Q: The target is the putative prefoldin subunit alpha from Aquifex aeolicus: MAEEKKEVQKTPEQKMDELNRQLRGYMANIEALRAEISVINQSITDLRTAEATLRSLKELGKGKEVLIPVGATAQIKAKSEGVDEVIMSIGTGISAVMSYDEAVDRIRKEIAALEALRRALEEAIADLYNKIEELLEEVRKVGQEEAKK

The starting binder is a nanobody: QVQLQESGGGLVQAGGSLRLSCTTSGRTSSVKTISWFRQAPGEEREFVGAILPEFGITYYADSVKGRFTISRDNAKNTFYLQMNSLKTEDTAVYYCAAGATVTPGIRATAYKYWGQGTQVTVSS

Structure prediction before any mutation:
Amino acid sequence: MAEEKKEVQKTPEQKMDELNRQLRGYMANIEALRAEISVINQSITDLRTAEATLRSLKELGKGKEVLIPVGATAQIKAKSEGVDEVIMSIGTGISAVMSYDEAVDRIRKEIAALEALRRALEEAIADLYNKIEELLEEVRKVGQEEAKK
Amino acid sequence: QVQLQESGGGLVQAGGSLRLSCTTSGRTSSVKTISWFRQAPGEEREFVGAILPEFGITYYADSVKGRFTISRDNAKNTFYLQMNSLKTEDTAVYYCAAGATVTPGIRATAYKYWGQGTQVTVSS
Repeated sequence: MAEEKKEVQKTPEQKMDELNRQLRGYMANIEALRAEISVINQSITDLRTAEATLRSLKELGKGKEVLIPVGATAQIKAKSEGVDEVIMSIGTGISAVMSYDEAVDRIRKEIAALEALRRALEEAIADLYNKIEELLEEVRKVGQEEAKK
Repeated sequence: QVQLQESGGGLVQAGGSLRLSCTTSGRTSSVKTISWFRQAPGEEREFVGAILPEFGITYYADSVKGRFTISRDNAKNTFYLQMNSLKTEDTAVYYCAAGATVTPGIRATAYKYWGQGTQVTVSS
């Protein structure tokens, strides 16, 4: 008894459904990466603000009046103890005491690492756009095959 | 819960190469970042590099950029740190760690799950 050779063939409808699923996947990944970049940008802004504020407090000097925000609507007056020691959040609710120079160095290193991560995510988004272009060409090919019927 | 185990450490001459492995198990679906850290005697843990497994995105500390490469073997749930052009200052215990976010990737205290470490010694 001769064994019949079988090849798995996708119908044009099945092929189009697969291409559309892939397209939606690439687009979802782009949106996820864009969301992460937005978080990174906010983190960089917060870190730059922290560095600038520490610098201003160092230049102002110990014992000078500062305004402390209380939520979004109010401020109170306080006296600065200076920035010879800075209490830095280092993650998971843990803080460390360090010198001004150590704090600024850590802030700058974290900004540099976040900038490197952002560049990597931006490159990944560009690669996904290239894959989308290739996928759209496949979609056009399948549509041309359907049009011949 | 995620479990991590490093392997592949050893003694190597300066200029040489070494490949470390980090095998993951458990609830790995919650892991967004796998990172490598190192710790020399008397020093704090230093960020080396990271991979975002979902996307294959990697990034590195300046001190190792161009010499170290992180990669993944999906079939084995294993991550690799390929270390080339090794220097004596690369001598340290190397750790892999798993985190639930992509930021902040360089803070050791932000990582919940750690391997036990593997020693790398680079001789002159």

Where do they meet?

A: Mostly on the target's helices. All structures and outcomes here are a model's predictions, plausible but untested by experiment. Numbering is sequential along each chain, with no antibody scheme.

In the binder's CDR2 loop, Phe55, Ile57 and Tyr59 cover a hydrophobic patch including target Leu33, Leu117, Leu121 and Ala124. CDR3 reaches target Glu36, Ile40, Ala113 and the strand at Ile90. Binder Arg107 and Glu44 form salt bridges with target Glu110 and Arg106, respectively.

Q: The first step puts tyrosine in place of Phe55, arginine in place of Ile57 and valine in place of Ile106. What happens?

A: The modelled interaction gets much stronger, and this becomes the parent sequence. Arg57 gives up isoleucine's contact with target Leu121, but lies along Ala120 and Ala124 and forms salt bridges with Glu123 and Asp127. Its long stem and positive tip plausibly suit this mixed surface. Tyr55 trades target Asn29 for Ala124, and Val106 trades Glu110 for Leu114. No edit can be credited alone.

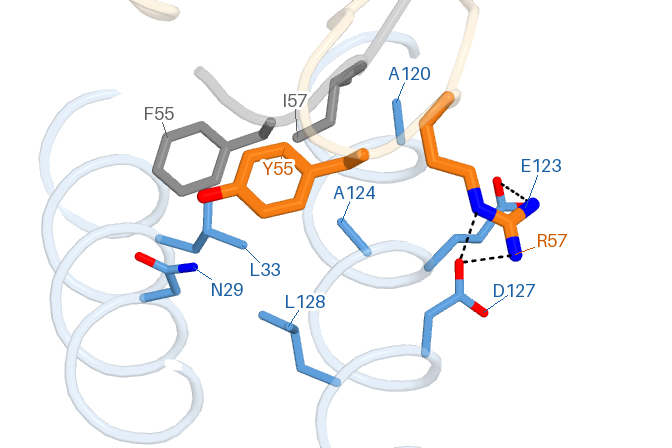
Arginine in place of Ile57 and tyrosine in place of Phe55 near target Leu33, Glu123 and Asp127, with old side chains gray, new ones orange and target residues blue. Dashes in these pictures mark polar contacts in a single prediction; the text follows the consensus of the predictions, so the two can differ.

Q: What about tyrosine in place of Leu52, methionine in place of Tyr55, and tryptophan in place of both Arg57 and Thr58?

A: That is a far poorer predicted binder, with no reliable placement on the target. Leu52 and Thr58 only graze the target in the parent sequence. Crowding CDR2 with large rings while removing Arg57's charge may be responsible.

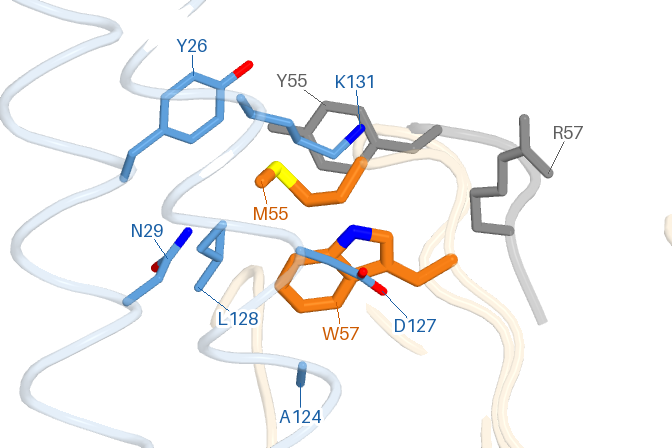
Tryptophan in place of Arg57 and methionine in place of Tyr55 near target Tyr26, Asp127 and Leu128, with the old binder overlaid on the new pose.

Q: And phenylalanine in place of Tyr55, with methionine in place of Thr109?

A: The modelled interaction weakens. Phe55 keeps target Leu33 and Ala124 and adds Leu128. Met109 rests against target Gly91 and Thr92 but lacks threonine's hydrogen bond to the Ile90 backbone. Each edit removes a hydroxyl, and either could matter.

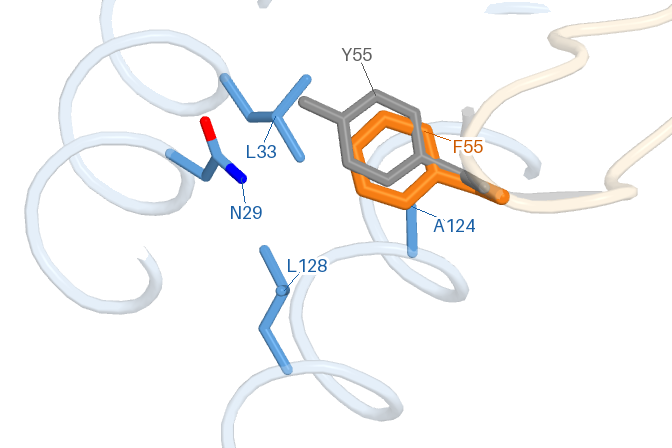
Phenylalanine in place of Tyr55, beside target Leu33, Ala124 and Leu128.

Q: Next is threonine in place of Tyr55, valine in place of Tyr59, lysine in place of Thr103 and glutamine in place of Thr109.

A: Predicted binding is much poorer, and the model cannot settle on a complex. Two rings that cover the target's hydrophobic patch are gone, as are the threonines that hydrogen-bond to its Glu36 and Ile90. Their contributions cannot be separated.

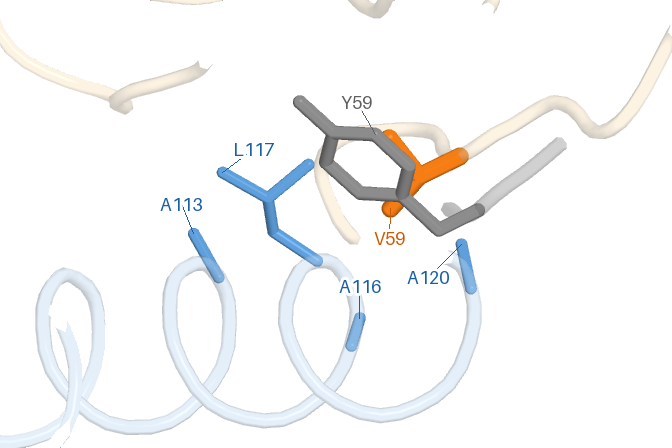
Valine in place of Tyr59, near target Ala116, Leu117 and Ala120.

Q: How does methionine in place of Tyr59 fare, with valine in place of Gly105?

A: The modelled interaction becomes far weaker, leaving no trustworthy pose. Tyr59 lies over target Ala116, Leu117 and Ala120, a surface that may suit a flat ring better than a flexible chain. Gly105 just brushes Leu117, and a branched residue there might distort CDR3.

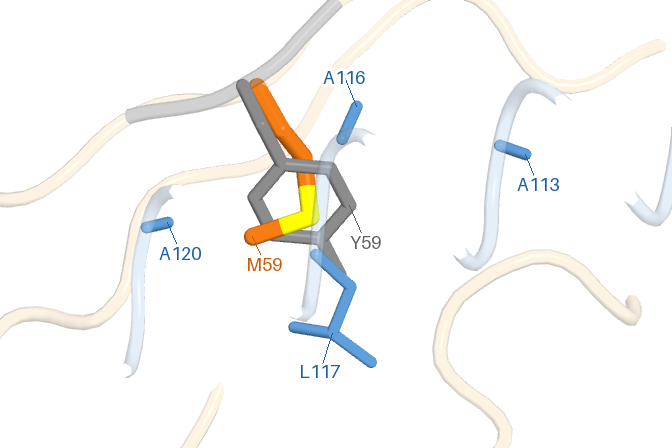
Methionine in place of Tyr59, near target Ala116, Leu117 and Ala120.

Q: What of asparagine in place of Val102 and threonine in place of Arg107?

A: They make a much poorer predicted binder, whose position is uncertain. Threonine cannot reproduce arginine's salt bridge to target Glu110, and asparagine puts a polar group where valine sits against target Glu36. Both are plausible costs.

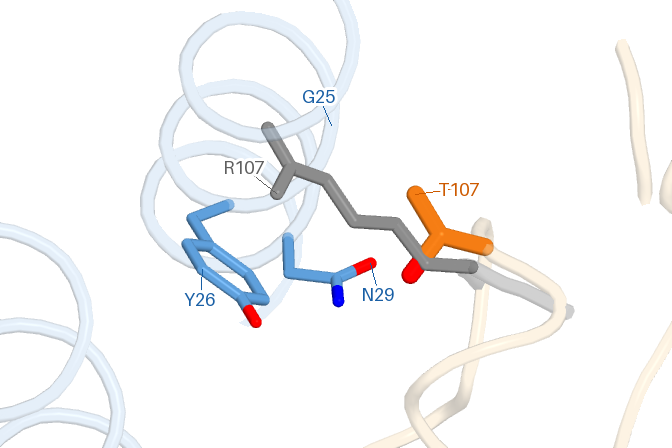
Threonine in place of Arg107 near target Gly25, Tyr26 and Asn29, with the old binder overlaid on the new pose.

Q: Suppose histidine goes in place of Tyr55, lysine in place of Arg57 and tyrosine in place of Thr103?

A: Predicted binding is about level, so the parent sequence stays. His55 keeps tyrosine's neighbours, while Lys57 retains the salt bridge to target Asp127 but not Glu123. Tyr103 exchanges a hydrogen bond to target Glu36 for one to Ser43, and spreads over Val39, Ile40 and Leu114. Gains and losses may cancel.

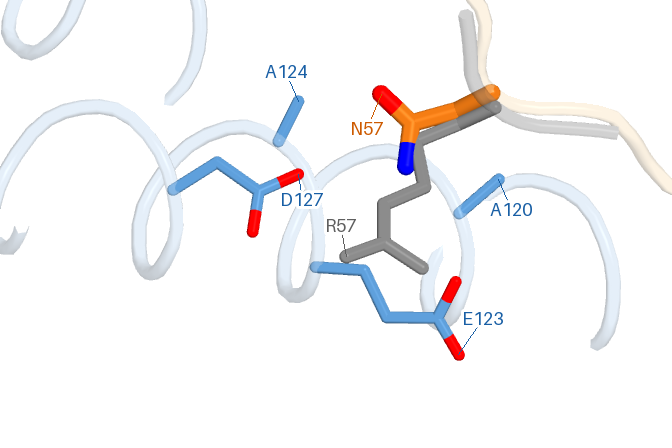
Asparagine in place of Arg57, an edit taken up next, near target Glu123, Ala124 and Asp127.

Q: Just before that step, the same parent sequence takes asparagine in place of Arg57 and serine in place of Thr103. How does it compare?

A: The modelled interaction is weaker than the parent's. Short, neutral Asn57 touches only target Ala124, losing the salt bridges. Ser103 still meets target Glu36, but without threonine's hydrogen bond or its contact with Ile40. The lost charge pairing is a likely contributor.

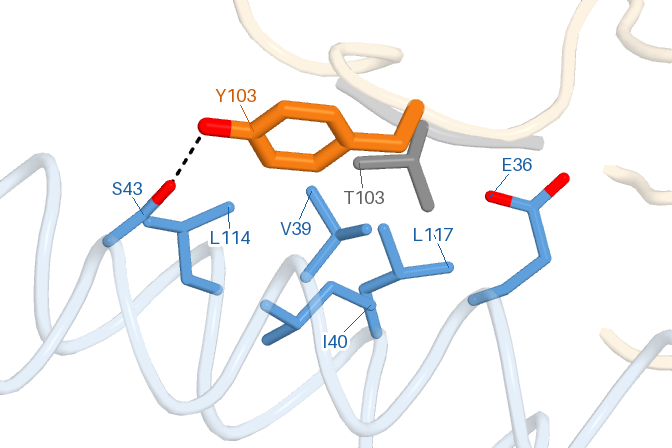
Tyrosine in place of Thr103, the edit described earlier, near target Val39, Ile40, Ser43 and Leu114.

Q: What follows from alanine in place of Val102 and arginine in place of Thr103?

A: A poorer predicted binder. Ala102 loses valine's contact with target Glu36 and finds no lasting substitute. Arg103 leans on target Glu36 and Val39, but drops the hydrogen bond and forms no salt bridge. Opposite charges can be neighbours without pairing.

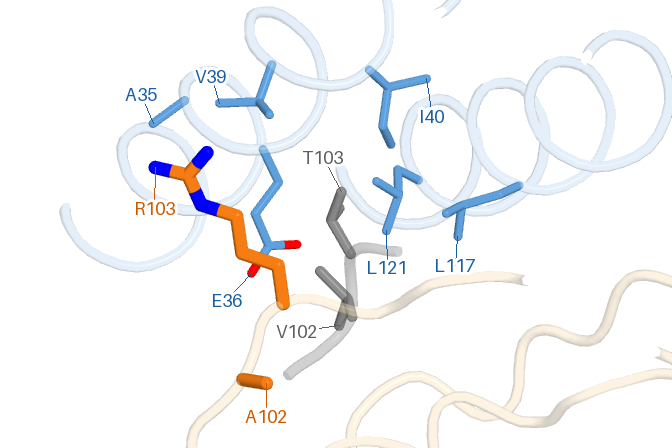
Arginine in place of Thr103 and alanine in place of Val102, near target Glu36, Val39 and Leu117.

Q: And tryptophan in place of both Tyr59 and Gly105, with asparagine in place of Val102?

A: The modelled interaction weakens sharply, with no dependable structure to inspect. Tryptophan may be too bulky where tyrosine and glycine approach target Leu117, and position 102 again loses its hydrophobic side chain.

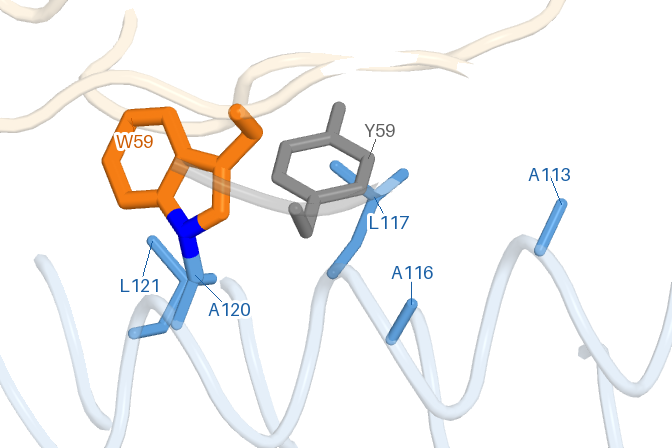
Tryptophan in place of Tyr59, near target Ala116, Leu117 and Ala120.

Q: What if asparagine in place of Arg57 and serine in place of Thr103 come with glutamate in place of Thr109?

A: This is probably a poorer predicted binder. Asn57 hydrogen-bonds to the backbone of target Ala120, Ser103 keeps threonine's contacts, and position 109 switches its hydrogen bond from the backbone of target Ile90 to that of Thr92. These may not repay the salt bridges lost at binder positions 57 and 107.

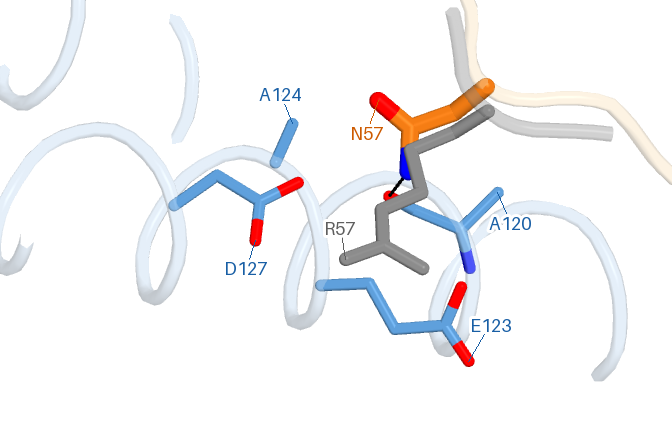
Asparagine in place of Arg57, near target Ala120, Glu123 and Asp127.

Q: How about glutamine in place of Glu54 and isoleucine in place of Val102?

A: This is a better predicted binder and becomes the parent sequence. Ile102 stays against target Glu36 and also reaches Leu117 and Leu121. Gln54 loses glutamate's hydrogen bond to target Asn29. Fuller hydrophobic packing seems the likelier explanation, though removing a negative charge near an acidic surface could help too.

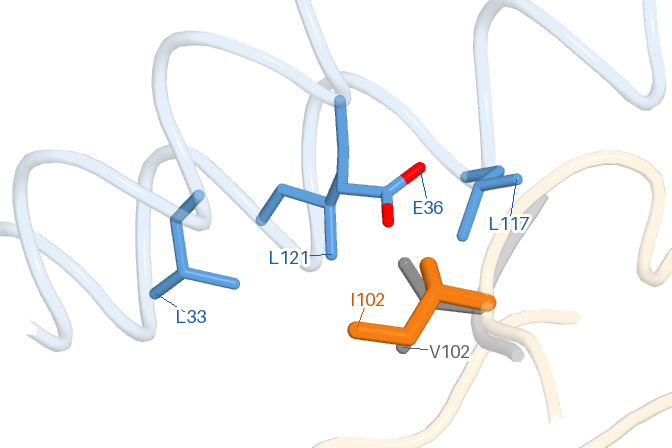
Isoleucine in place of Val102, near target Glu36, Leu117 and Leu121.

Q: From there, what about serine in place of both Thr101 and Thr103, with phenylalanine in place of Arg107?

A: The modelled interaction hardly changes, and the edits are not kept. Position 101 has no persistent target contact either way, and Ser103 loses the hydrogen bond to target Glu36. Phe107 gives up the salt bridge to target Glu110 but settles against Ile90 and Arg106, which may compensate.

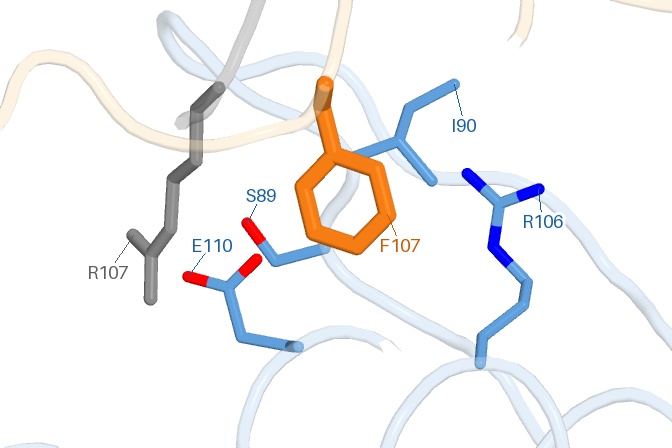
Phenylalanine in place of Arg107, near target Ile90, Arg106 and Glu110.

Q: And serine in place of Thr103, with histidine in place of Thr109?

A: Predicted binding is essentially unchanged, so the parent sequence stands. Ser103 only skims target Glu36, without the hydrogen bond, while His109 rests on target Ile90 rather than Gly91.

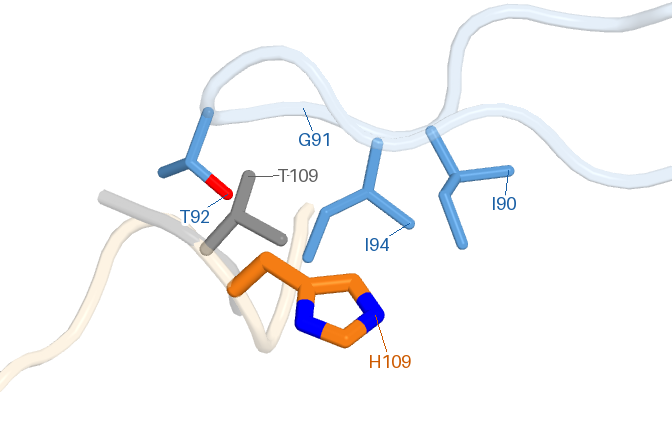
Histidine in place of Thr109, near target Ile90, Gly91 and Thr92.

Q: What if serine in place of Thr103 and histidine in place of Thr109 are joined by valine in place of Thr33 and alanine in place of Gly105?

A: The modelled interaction gets stronger, and all four edits are kept. Ser103 now hydrogen-bonds to target Glu36 through both backbone and side chain, and touches Ile40 as well as Val39. His109 hydrogen-bonds to the backbone of target Ile90. Neither Val33, in CDR1, nor Ala105 holds a target contact, yet they alone distinguish this step from the previous one. One or both may act indirectly by shaping CDR3.

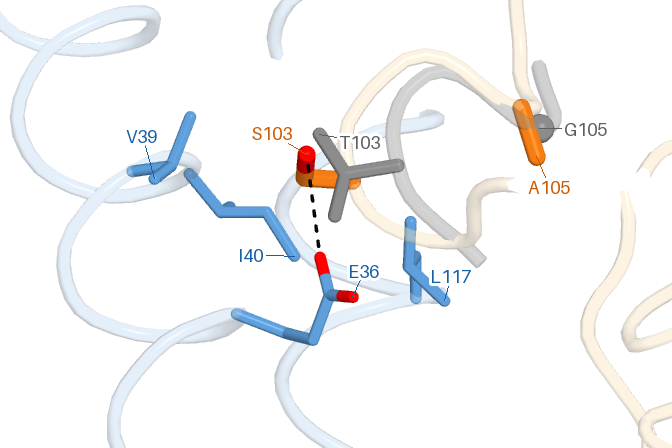
Serine in place of Thr103 and alanine in place of Gly105, near target Glu36, Val39 and Ile40.

Q: Which design is best overall?

A: That one, a far better predicted binder than the start, with a confidently modelled interface: QVQLQESGGGLVQAGGSLRLSCTTSGRTSSVKVISWFRQAPGEEREFVGAILPQYGRTYYADSVKGRFTISRDNAKNTFYLQMNSLKTEDTAVYYCAAGATISPAVRAHAYKYWGQGTQVTVSS

It carries Val33, Gln54, Tyr55, Arg57, Ile102, Ser103, Ala105, Val106 and His109.

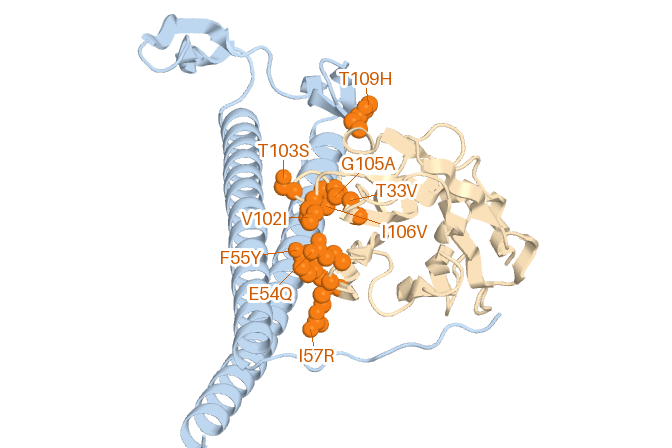
The final complex, with the target pale blue, the binder pale orange and side chains that differ from the start as orange spheres.

Q: What does this target want from a binder?

A: The predictions favor hydrophobic cover for its helices, with polar partners around the edge. In CDR2, that means a ring at 55 over target Leu33 and Ala124, a long positive side chain at 57 for Glu123 and Asp127, and tyrosine at 59 across Ala116, Leu117 and Ala120.

In CDR3, they favor isoleucine at 102 against target Leu117 and Leu121, valine at 106 against Ala113 and Leu114, and hydrogen bonds from 103 to Glu36 and from 109 to the Ile90 backbone. Binder Arg107 pairs with target Glu110, though phenylalanine there appears tolerable.

They disfavor designs that neutralize position 57, replace Tyr59, make 102 small or polar, or put more bulk than alanine at 105. Because the edits come in groups, each of these preferences remains an inference.